Client: Which surface does this antibody Fv cover on its target, a YbaB/EbfC family DNA-binding protein from Weeksellaceae?

Target: MLKNISTEKTILLRQKQEEIKRKLDQEFIIYNSGHISIRLSLLGNIIEISNPGSKGLIDIITIINEATTEARQLFDVKQAEMLQKELVNLI

Starting design: VH: EVQLVESGGGLVQPGGSLRLSCAASGFPFGFYDMHWVRQAPGKGLEWVASIDRDDGKTYYADSVKGRFTISADTSKNTAYLQMNSLRAEDTAVYYCAREYQLLLAPINSPFDYWGQGTLVTVSS VL: DIQMTQSPSSLSASVGDRVTITCRASQSIRSYLAWYQQKPGKAPKLLIYSVRLKGSGVPSRFSGSRSGTDFTLTISSLQPEDFATYYCQQYYDYPLGWTFGQGTKVEIK

Predicted starting complex, target first:
């Protein structure tokens, strides 16, 4: 059960949340499937796709959707972990 | 430091009962889902049971449903596995494990700490 | 139940080799996939979670990846202390169906 958090600590936690979002917005991953590699942000913005001509359009769409789903889940986990560390530091 | 210590294993005849304990320390026990996982000799890992920290709801693998009961006593920082109607195929090392818990988000997580296990042998 | 099919069941490799272990889920588990290392007589240790995130103190030579329902653990340069059995685990359906692969025993020549 989470401790009750003061109004002052709640404001600090929100400030850290914004700071964490900014840090995570700058992170990227590479998702590989067969000969295709996709570089994308944790928010799902595609930066680069290598060897896109090695697959048909439907296959590429499928791979992009997998990549963006993995990036978003990674964002959610990292955000929750980083916020939890900040909460522990406040109490 | 986080510690989980299992006890209560031993030799028992088919149809018998045992109660395993998992004594926890080094973390706020009531905030974590607890699990039992078993490993038959020379075999892989098999999830057995779980207890949800929020509502106390319990979940079981089909192989043990109706025979095993997981419970927890937060005042003693201890999880239990009551095993009834034991069979030869229940012979295993039984581990308790803590689910890594993300308190600010409802995200499923794997087991970040395990006990050393306690051996249960079911034999005539 | 979601079935996790792990391959190979065992392998032998030399120190310095790149080792790849695969795990296939019988249905989508998104990125709810972990890898554990277990040495003889010891409890499992969490290596990787959420496909590619490293557990505490896990060396950089361990990495994880996914392609659809196929998941891979890679050891980029095998070390003597990596002799162990490795298990994948899906944790998608909380709390039901938290199933493990059969394990892969890694032996060092």
């Amino acid at each position: 059960m989470l401790k009750n958090i003061s109004t002052e600590k709640t404001i600090l936690l929100r400030q850290k949340q914004e700071e964490i979002k900014r840090k995570l917005d700058q992170e990227f991953i590479i998702y590989n499937s067969g000969h295709i590699s996709i570089r994308l942000s944790l928010l799902g913005n595609i930066i680069e796709i290598s060897n896109p001509g090695s697959k048909g359009l439907i296959d590429i769409i499928t791979i992009i959707n997998e990549a963006t789903t993995e990036a978003r889940q990674l964002f959610d986990v990292k955000q929750a972990e980083m916020l939890q560390k900040e909460l522990v530091n406040l109490i | 430091e986080v510690q989980l210590v299992e006890s209560g294993g031993g030799l028992v005849q088919p149809g018998g009962s045992l109660r395993l304990s998992c004594a926890a320390s080094g973390f706020p026990f009531g905030f974590y889902d607890m699990h039992w996982v078993r490993q038959a000799p020379g075999k892989g890992l098999e999830w057995v049971a779980s207890i949800d920290r929020d509502d106390g709801k319990t979940y079981y693998a089909d192989s043990v449903k109706g025979r095993f009961t997981i419970s927890a006593d937060t005042s003693k920082n201890t999880a239990y596995l009551q095993m009834n109607s034991l069979r030869a195929e229940d012979t295993a090392v039984y581990y308790c494990a803590r689910e890594y818990q993300l308190l600010l988000a409802p995200i499923n997580s794997p087991f970040d700490y395990w006990g050393q296990g306690t051996l249960v042998t079911v034999s005539s | 139940d979601i079935q996790m099919t792990q391959s190979p069941s065992s392998l032998s490799a030399s120190v310095g080799d790149r080792v790849t272990i695969t795990c296939r889920a019988s249905q989508s588990i998104r990125s709810y996939l972990a890898w554990y290392q277990q040495k003889p007589g010891k409890a499992p240790k969490l290596l990787i979670y959420s496909v590619r995130l490293k557990g505490s103190g896990v060396p950089s030579r361990f990495s994880g990846s996914r392609s659809g329902t196929d998941f891979t653990l890679t050891i980029s340069s095998l070390q003597p202390e990596d002799f162990a059995t490795y298990y994948c685990q899906q944790y998608y359906d909380y709390p039901l169906g938290w199933t493990f692969g059969q394990g892969t025993k890694v032996e060092i020549k």

Consultant: Mostly a helical face running from target E66 to L87, plus the strand from I29 to S33 and the N-terminus. CDR-H3 of VH lies over the later part of that face, around A80, E81 and Q84. VL covers the earlier part, around E70, Q73 and L74, and reaches the strand. Numbering is sequential along each chain. All structures and binding effects here are computed by a model rather than measured.

Client: With the starting design as the reference, what does VH L104→V + VL S31→R + VL L53→A do?

Consultant: Computed binding goes down sharply. In the reference, VH L104 rests against target L83 and L87, VL S31 hydrogen-bonds through its backbone to target Q73, and VL L53 lies across target L74, V77 and K78. The mutant cannot be placed reliably, so its contacts are unknown. Shortening both leucines plausibly removes hydrophobic contact, but the arginine could also be responsible.

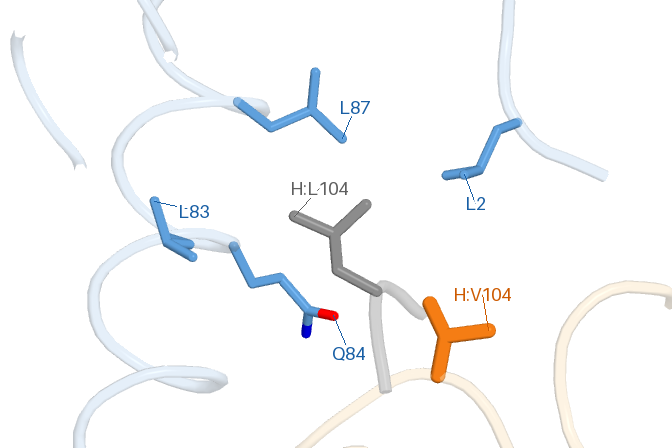
VH L104→V, overlaid on the earlier design's pose near target L83, Q84 and L87, with the old side chain gray, the new one orange and target residues blue. These views use one predicted model apiece and draw its polar contacts as dashes; the description keeps to bonds found in a majority of the models.

Client: And VH F31→I + VH L104→V + VH A105→R?

Consultant: This is predicted to weaken binding greatly, again without a trustworthy pose. Originally VH F31, in CDR-H1, touches target M1, and VH A105 only grazes target A80. Both mutants so far contain VH L104→V, which makes it a suspect, though neither isolates it.

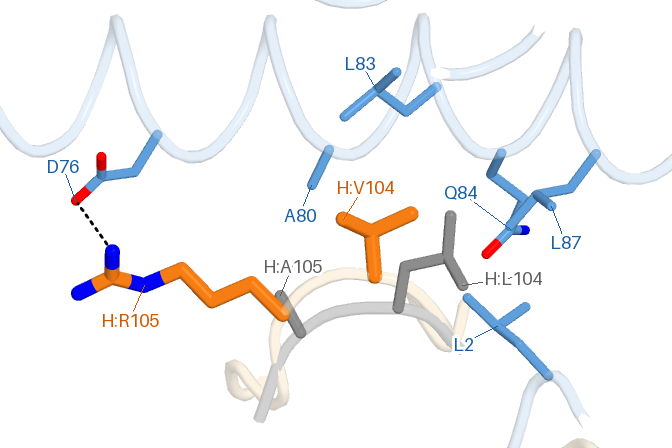
VH L104→V + VH A105→R beside target D76, A80, L83 and L87.

Client: What about VH L103→V + VH A105→L + VL S31→I?

Consultant: The predicted effect is positive, and this mutant becomes the reference. VH L105 reaches target D76, V77 and A80, taking over ground from VH I107. VL I31, in CDR-L1, gives up the serine's backbone hydrogen bond but spreads over target E70, Q73 and L74. VH V103 keeps the backbone bond to target Q84 while losing the leucine's packing there.

Nearby, VL R66 gains a salt bridge to target E70, and VL Y32 leaves target Q73. Replacing small side chains with larger hydrophobic ones probably covers the helix better, although the credit belongs to the set.

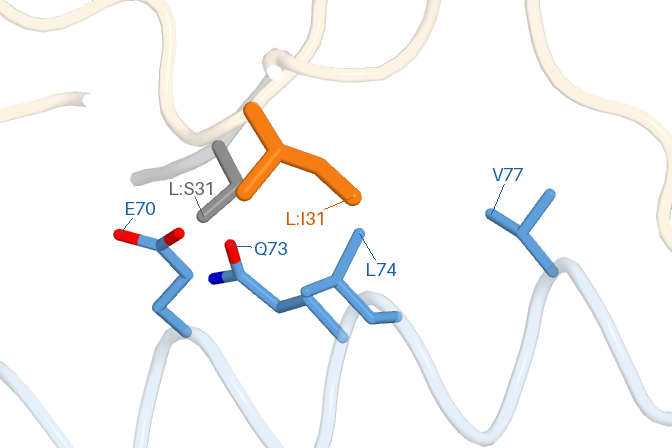
VL S31→I with target E70, Q73, L74 and V77.

Client: How does VH Y100→F + VH L102→I + VL L53→Y compare?

Consultant: Computed binding is essentially unchanged, so the reference stays. The pose shifts: VH positions 100 and 102 leave target E81, and both now bond through their backbones to target Q84, replacing the bonds from VH Q101 and V103. VH I102 also trades target A80 for Q84 and L87. VL Y53 keeps the leucine's partners and adds a hydrogen bond to the backbone of target L74. Gains and losses seem to cancel.

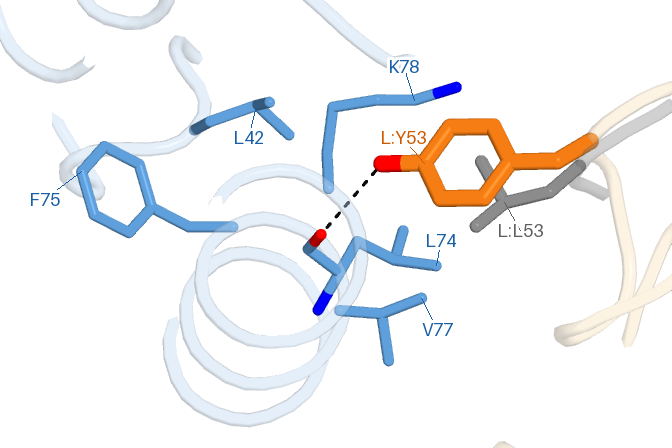
VL L53→Y with target L74, V77 and K78.

Client: What happens with VL R30→G alone?

Consultant: The predicted effect is neutral, and the arginine is retained. It leans on target Q73, while glycine makes no lasting contact. That interaction apparently contributes little.

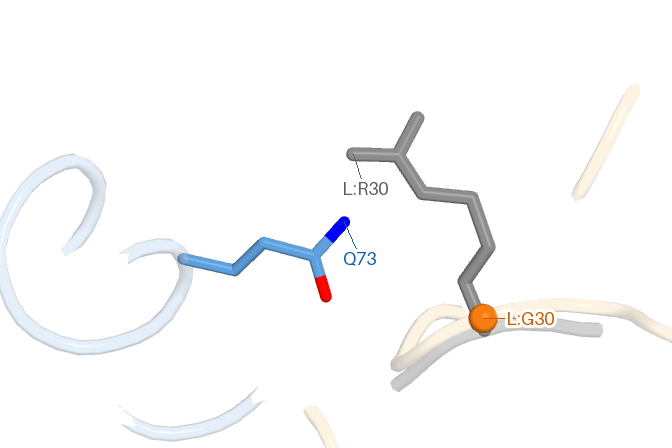
VL R30→G next to target Q73.

Client: And its neighbor, VL I31→Y?

Consultant: Computed binding goes down steeply. Isoleucine touches target E70, Q73 and L74, but tyrosine keeps only Q73, and VL R66 loses its packing against target E70. I infer that a compact, branched side chain fits here and a long aromatic one does not.

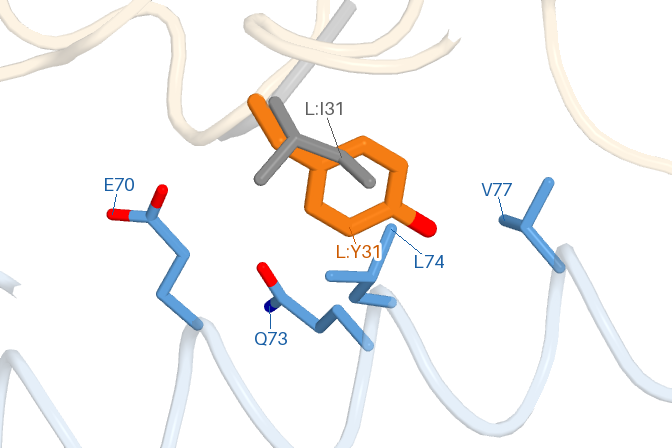
VL I31→Y with target E70, Q73, L74 and V77.

Client: What does VH I107→G do?

Consultant: It is predicted to strengthen binding, so the glycine joins the reference. Since VH L105 arrived, the isoleucine only brushes target V77, and glycine has no steady partner. The contacts do not explain the gain; possibly the loop settles more easily without that bulk.

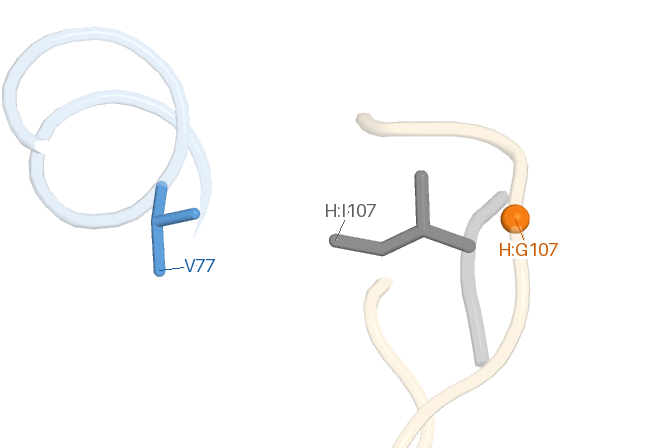
VH I107→G near target V77.

Client: How about VL R30→N + VL S50→T?

Consultant: The predicted effect is negative, so neither is kept. VL N30 hydrogen-bonds to target Q73, where the arginine simply rested. In CDR-L2, VL S50 skims target L74 and V77, whereas threonine presses against L74, and VL I31 loses its contact with that residue. Since position 30 tolerates glycine, crowding by the threonine is the likelier cause, though unproven.

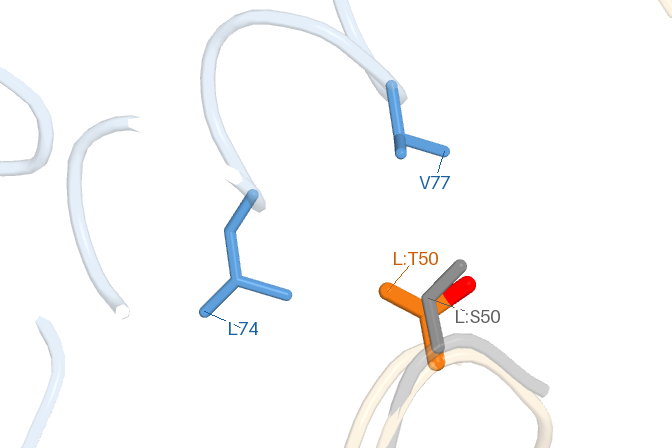
VL S50→T with target L74 and V77.

Client: What is the prediction for VH L104→F + VH S109→G?

Consultant: Computed binding goes up, and both substitutions enter the reference. The leucine at VH 104 touches target A80, L83 and L87; phenylalanine keeps these and adds target L2 and Q84. VL I31 also gains a backbone hydrogen bond to target Q73. A broad ring plausibly suits this largely hydrophobic patch. VH position 109 has no stable target contact either way, but an effect on the loop cannot be excluded.

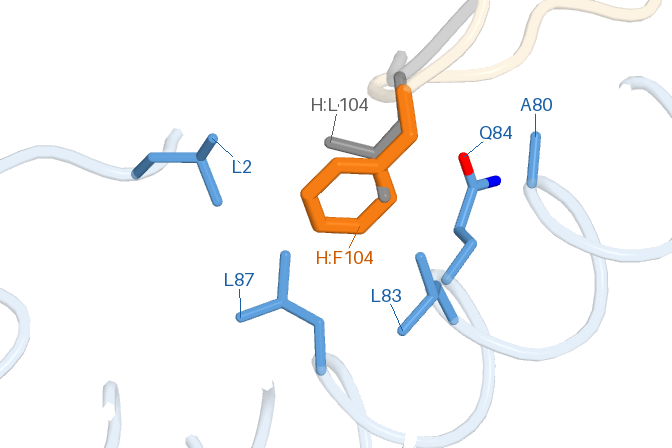
VH L104→F among target L2, A80, L83, Q84 and L87.

Client: And VL R52→N?

Consultant: That substitution is predicted to weaken binding severely. The CDR-L2 arginine links the target's strand and helix: it lies against I29 and L74, hydrogen-bonds to the backbone of I30 and forms a salt bridge with E70. Asparagine, shorter and uncharged, just grazes L74. VL I31, L53 and R66 lose contacts too, suggesting that the arginine steadies its surroundings.

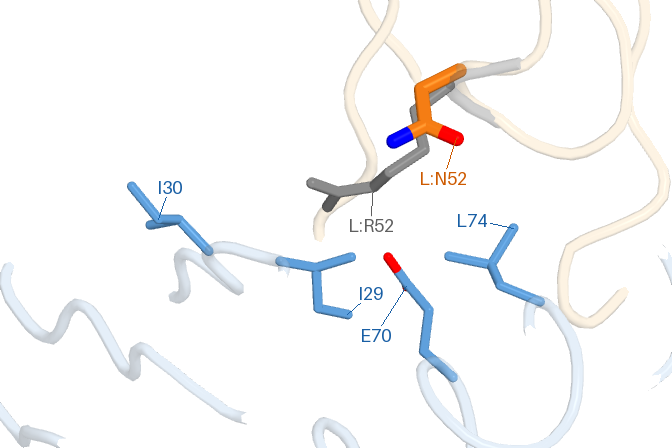
VL R52→N with target I29, I30, E70 and L74.

Client: What about VH Y100→K + VH L102→S + VL R52→G?

Consultant: The predicted effect is strongly negative. VH K100 still touches target E81, but lacks the tyrosine's hydrogen bond and forms no salt bridge despite its charge. VH S102 bonds to the backbone of target A80 and swaps contact with E81 for Q84. VL G52 loses all the arginine's interactions, which may be enough to explain the drop. New contacts from VH P28 and F31 to target L87, V88 and I91 do not make up for it.

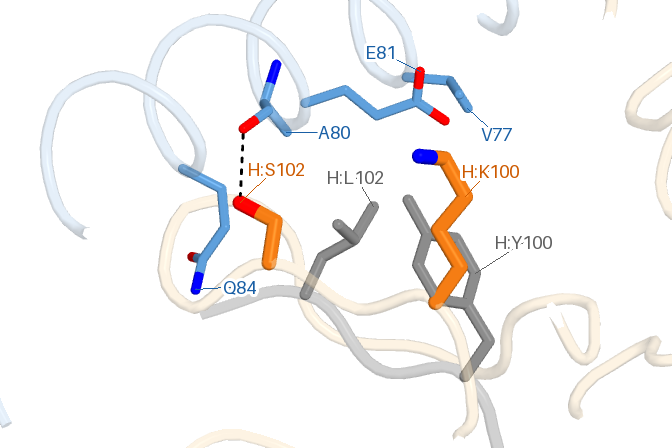
VH Y100→K + VH L102→S with target V77, A80, E81 and Q84.

Client: How does VL R30→K + VL S50→I fare?

Consultant: Computed binding goes down. VL K30 hardly reaches target Q73, while VL I50 settles against target V77. VL I31 loses both its backbone bond to target Q73 and its contact with L74. As with threonine, a larger residue at position 50 may gain contact at a neighbor's expense.

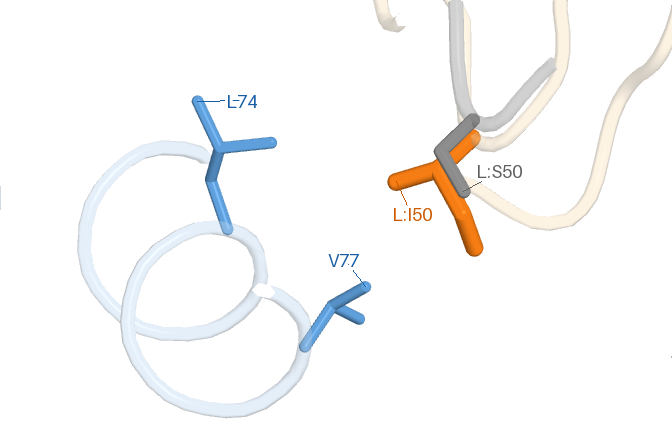
VL S50→I with target L74 and V77.

Client: And VH F104→E + VH L105→F + VL R52→K?

Consultant: There is a large negative predicted effect, and the pose moves. VH E104 retains only target L83 from the ring's patch, as one might expect of a charge on a hydrophobic surface. VH F105 keeps target D76 and V77 but loses A80. VL K52 preserves the salt bridge to target E70 and contact with L74, yet misses the strand. Any of these could contribute.

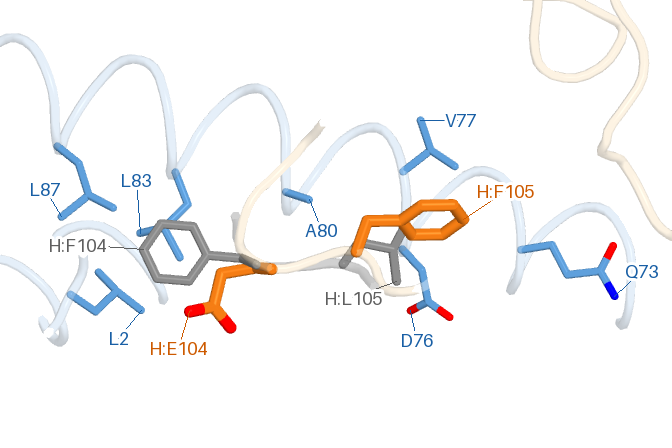
VH F104→E + VH L105→F with target D76, V77, A80, L83 and L87.

Client: What comes of VL R30→N + VL I31→D + VL R52→S?

Consultant: Together they are predicted to weaken binding substantially. VL N30 only skims target Q73, VL D31 keeps Q73 but loses E70 and L74, and VL S52 scarcely reaches the helix. VL R66 exchanges its salt bridge to target E70 for a hydrogen bond to Q73, and VL G68 loses its backbone bond to target Y31. Removing positive charge and adding negative charge near E70 is probably unfavorable.

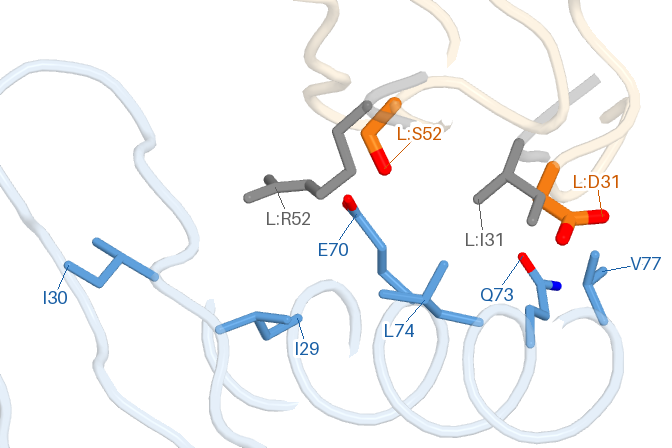
VL I31→D + VL R52→S with target I29, I30, E70, Q73 and L74.

Client: And VL S50→N by itself?

Consultant: Computed binding goes down dramatically. Asparagine grazes target L74 and V77 just as serine does, so the contacts offer no explanation. Still, every larger residue tried here comes with a predicted loss, hinting at limited room.

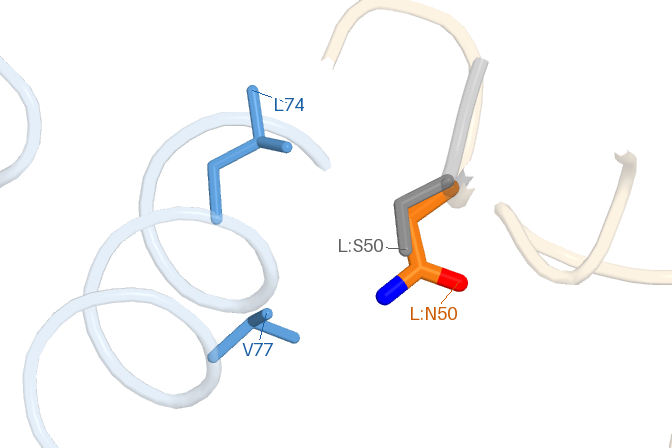
VL S50→N with target L74 and V77.

Client: Which design is best overall?

Consultant: The current reference, carrying VH L103→V + VH L104→F + VH A105→L + VH I107→G + VH S109→G + VL S31→I. Its predicted binding is far stronger than the starting design's, and its interface is modelled with confidence.

Final design: VH: EVQLVESGGGLVQPGGSLRLSCAASGFPFGFYDMHWVRQAPGKGLEWVASIDRDDGKTYYADSVKGRFTISADTSKNTAYLQMNSLRAEDTAVYYCAREYQLVFLPGNGPFDYWGQGTLVTVSS VL: DIQMTQSPSSLSASVGDRVTITCRASQSIRIYLAWYQQKPGKAPKLLIYSVRLKGSGVPSRFSGSRSGTDFTLTISSLQPEDFATYYCQQYYDYPLGWTFGQGTKVEIK

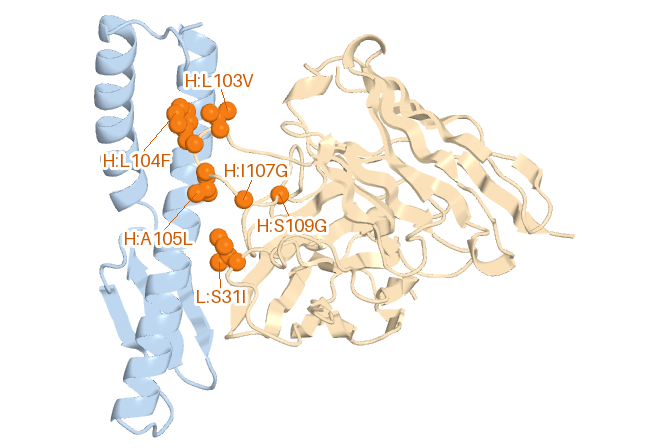
The whole final complex, with the target pale blue, the binder pale orange and side chains that differ from the start as orange spheres.

Client: So what does this target want from a binder?

Consultant: The predictions favor hydrophobic coverage of the helical face: phenylalanine at VH 104 over target L83 and L87, leucine at VH 105 over target V77 and A80, and isoleucine at VL 31 beside target L74. They strongly favor arginine at VL 52, joining target E70 to the strand, with VL R66 also pairing with E70. Small residues are preferred at VL 50 and VH 107.

VH Y100 and VL Y49 hydrogen-bond to target E81, though a mutant lacking the VH tyrosine holds level in the predictions. That mutant also accommodates tyrosine at VL 53, and VL 30 can do without its side chain.

The predictions argue against replacing VL R52, enlarging VL S50 or putting tyrosine at VL 31. With less certainty, because these appear only in combinations, they also disfavor aspartate at VL 31 and valine or glutamate at VH 104.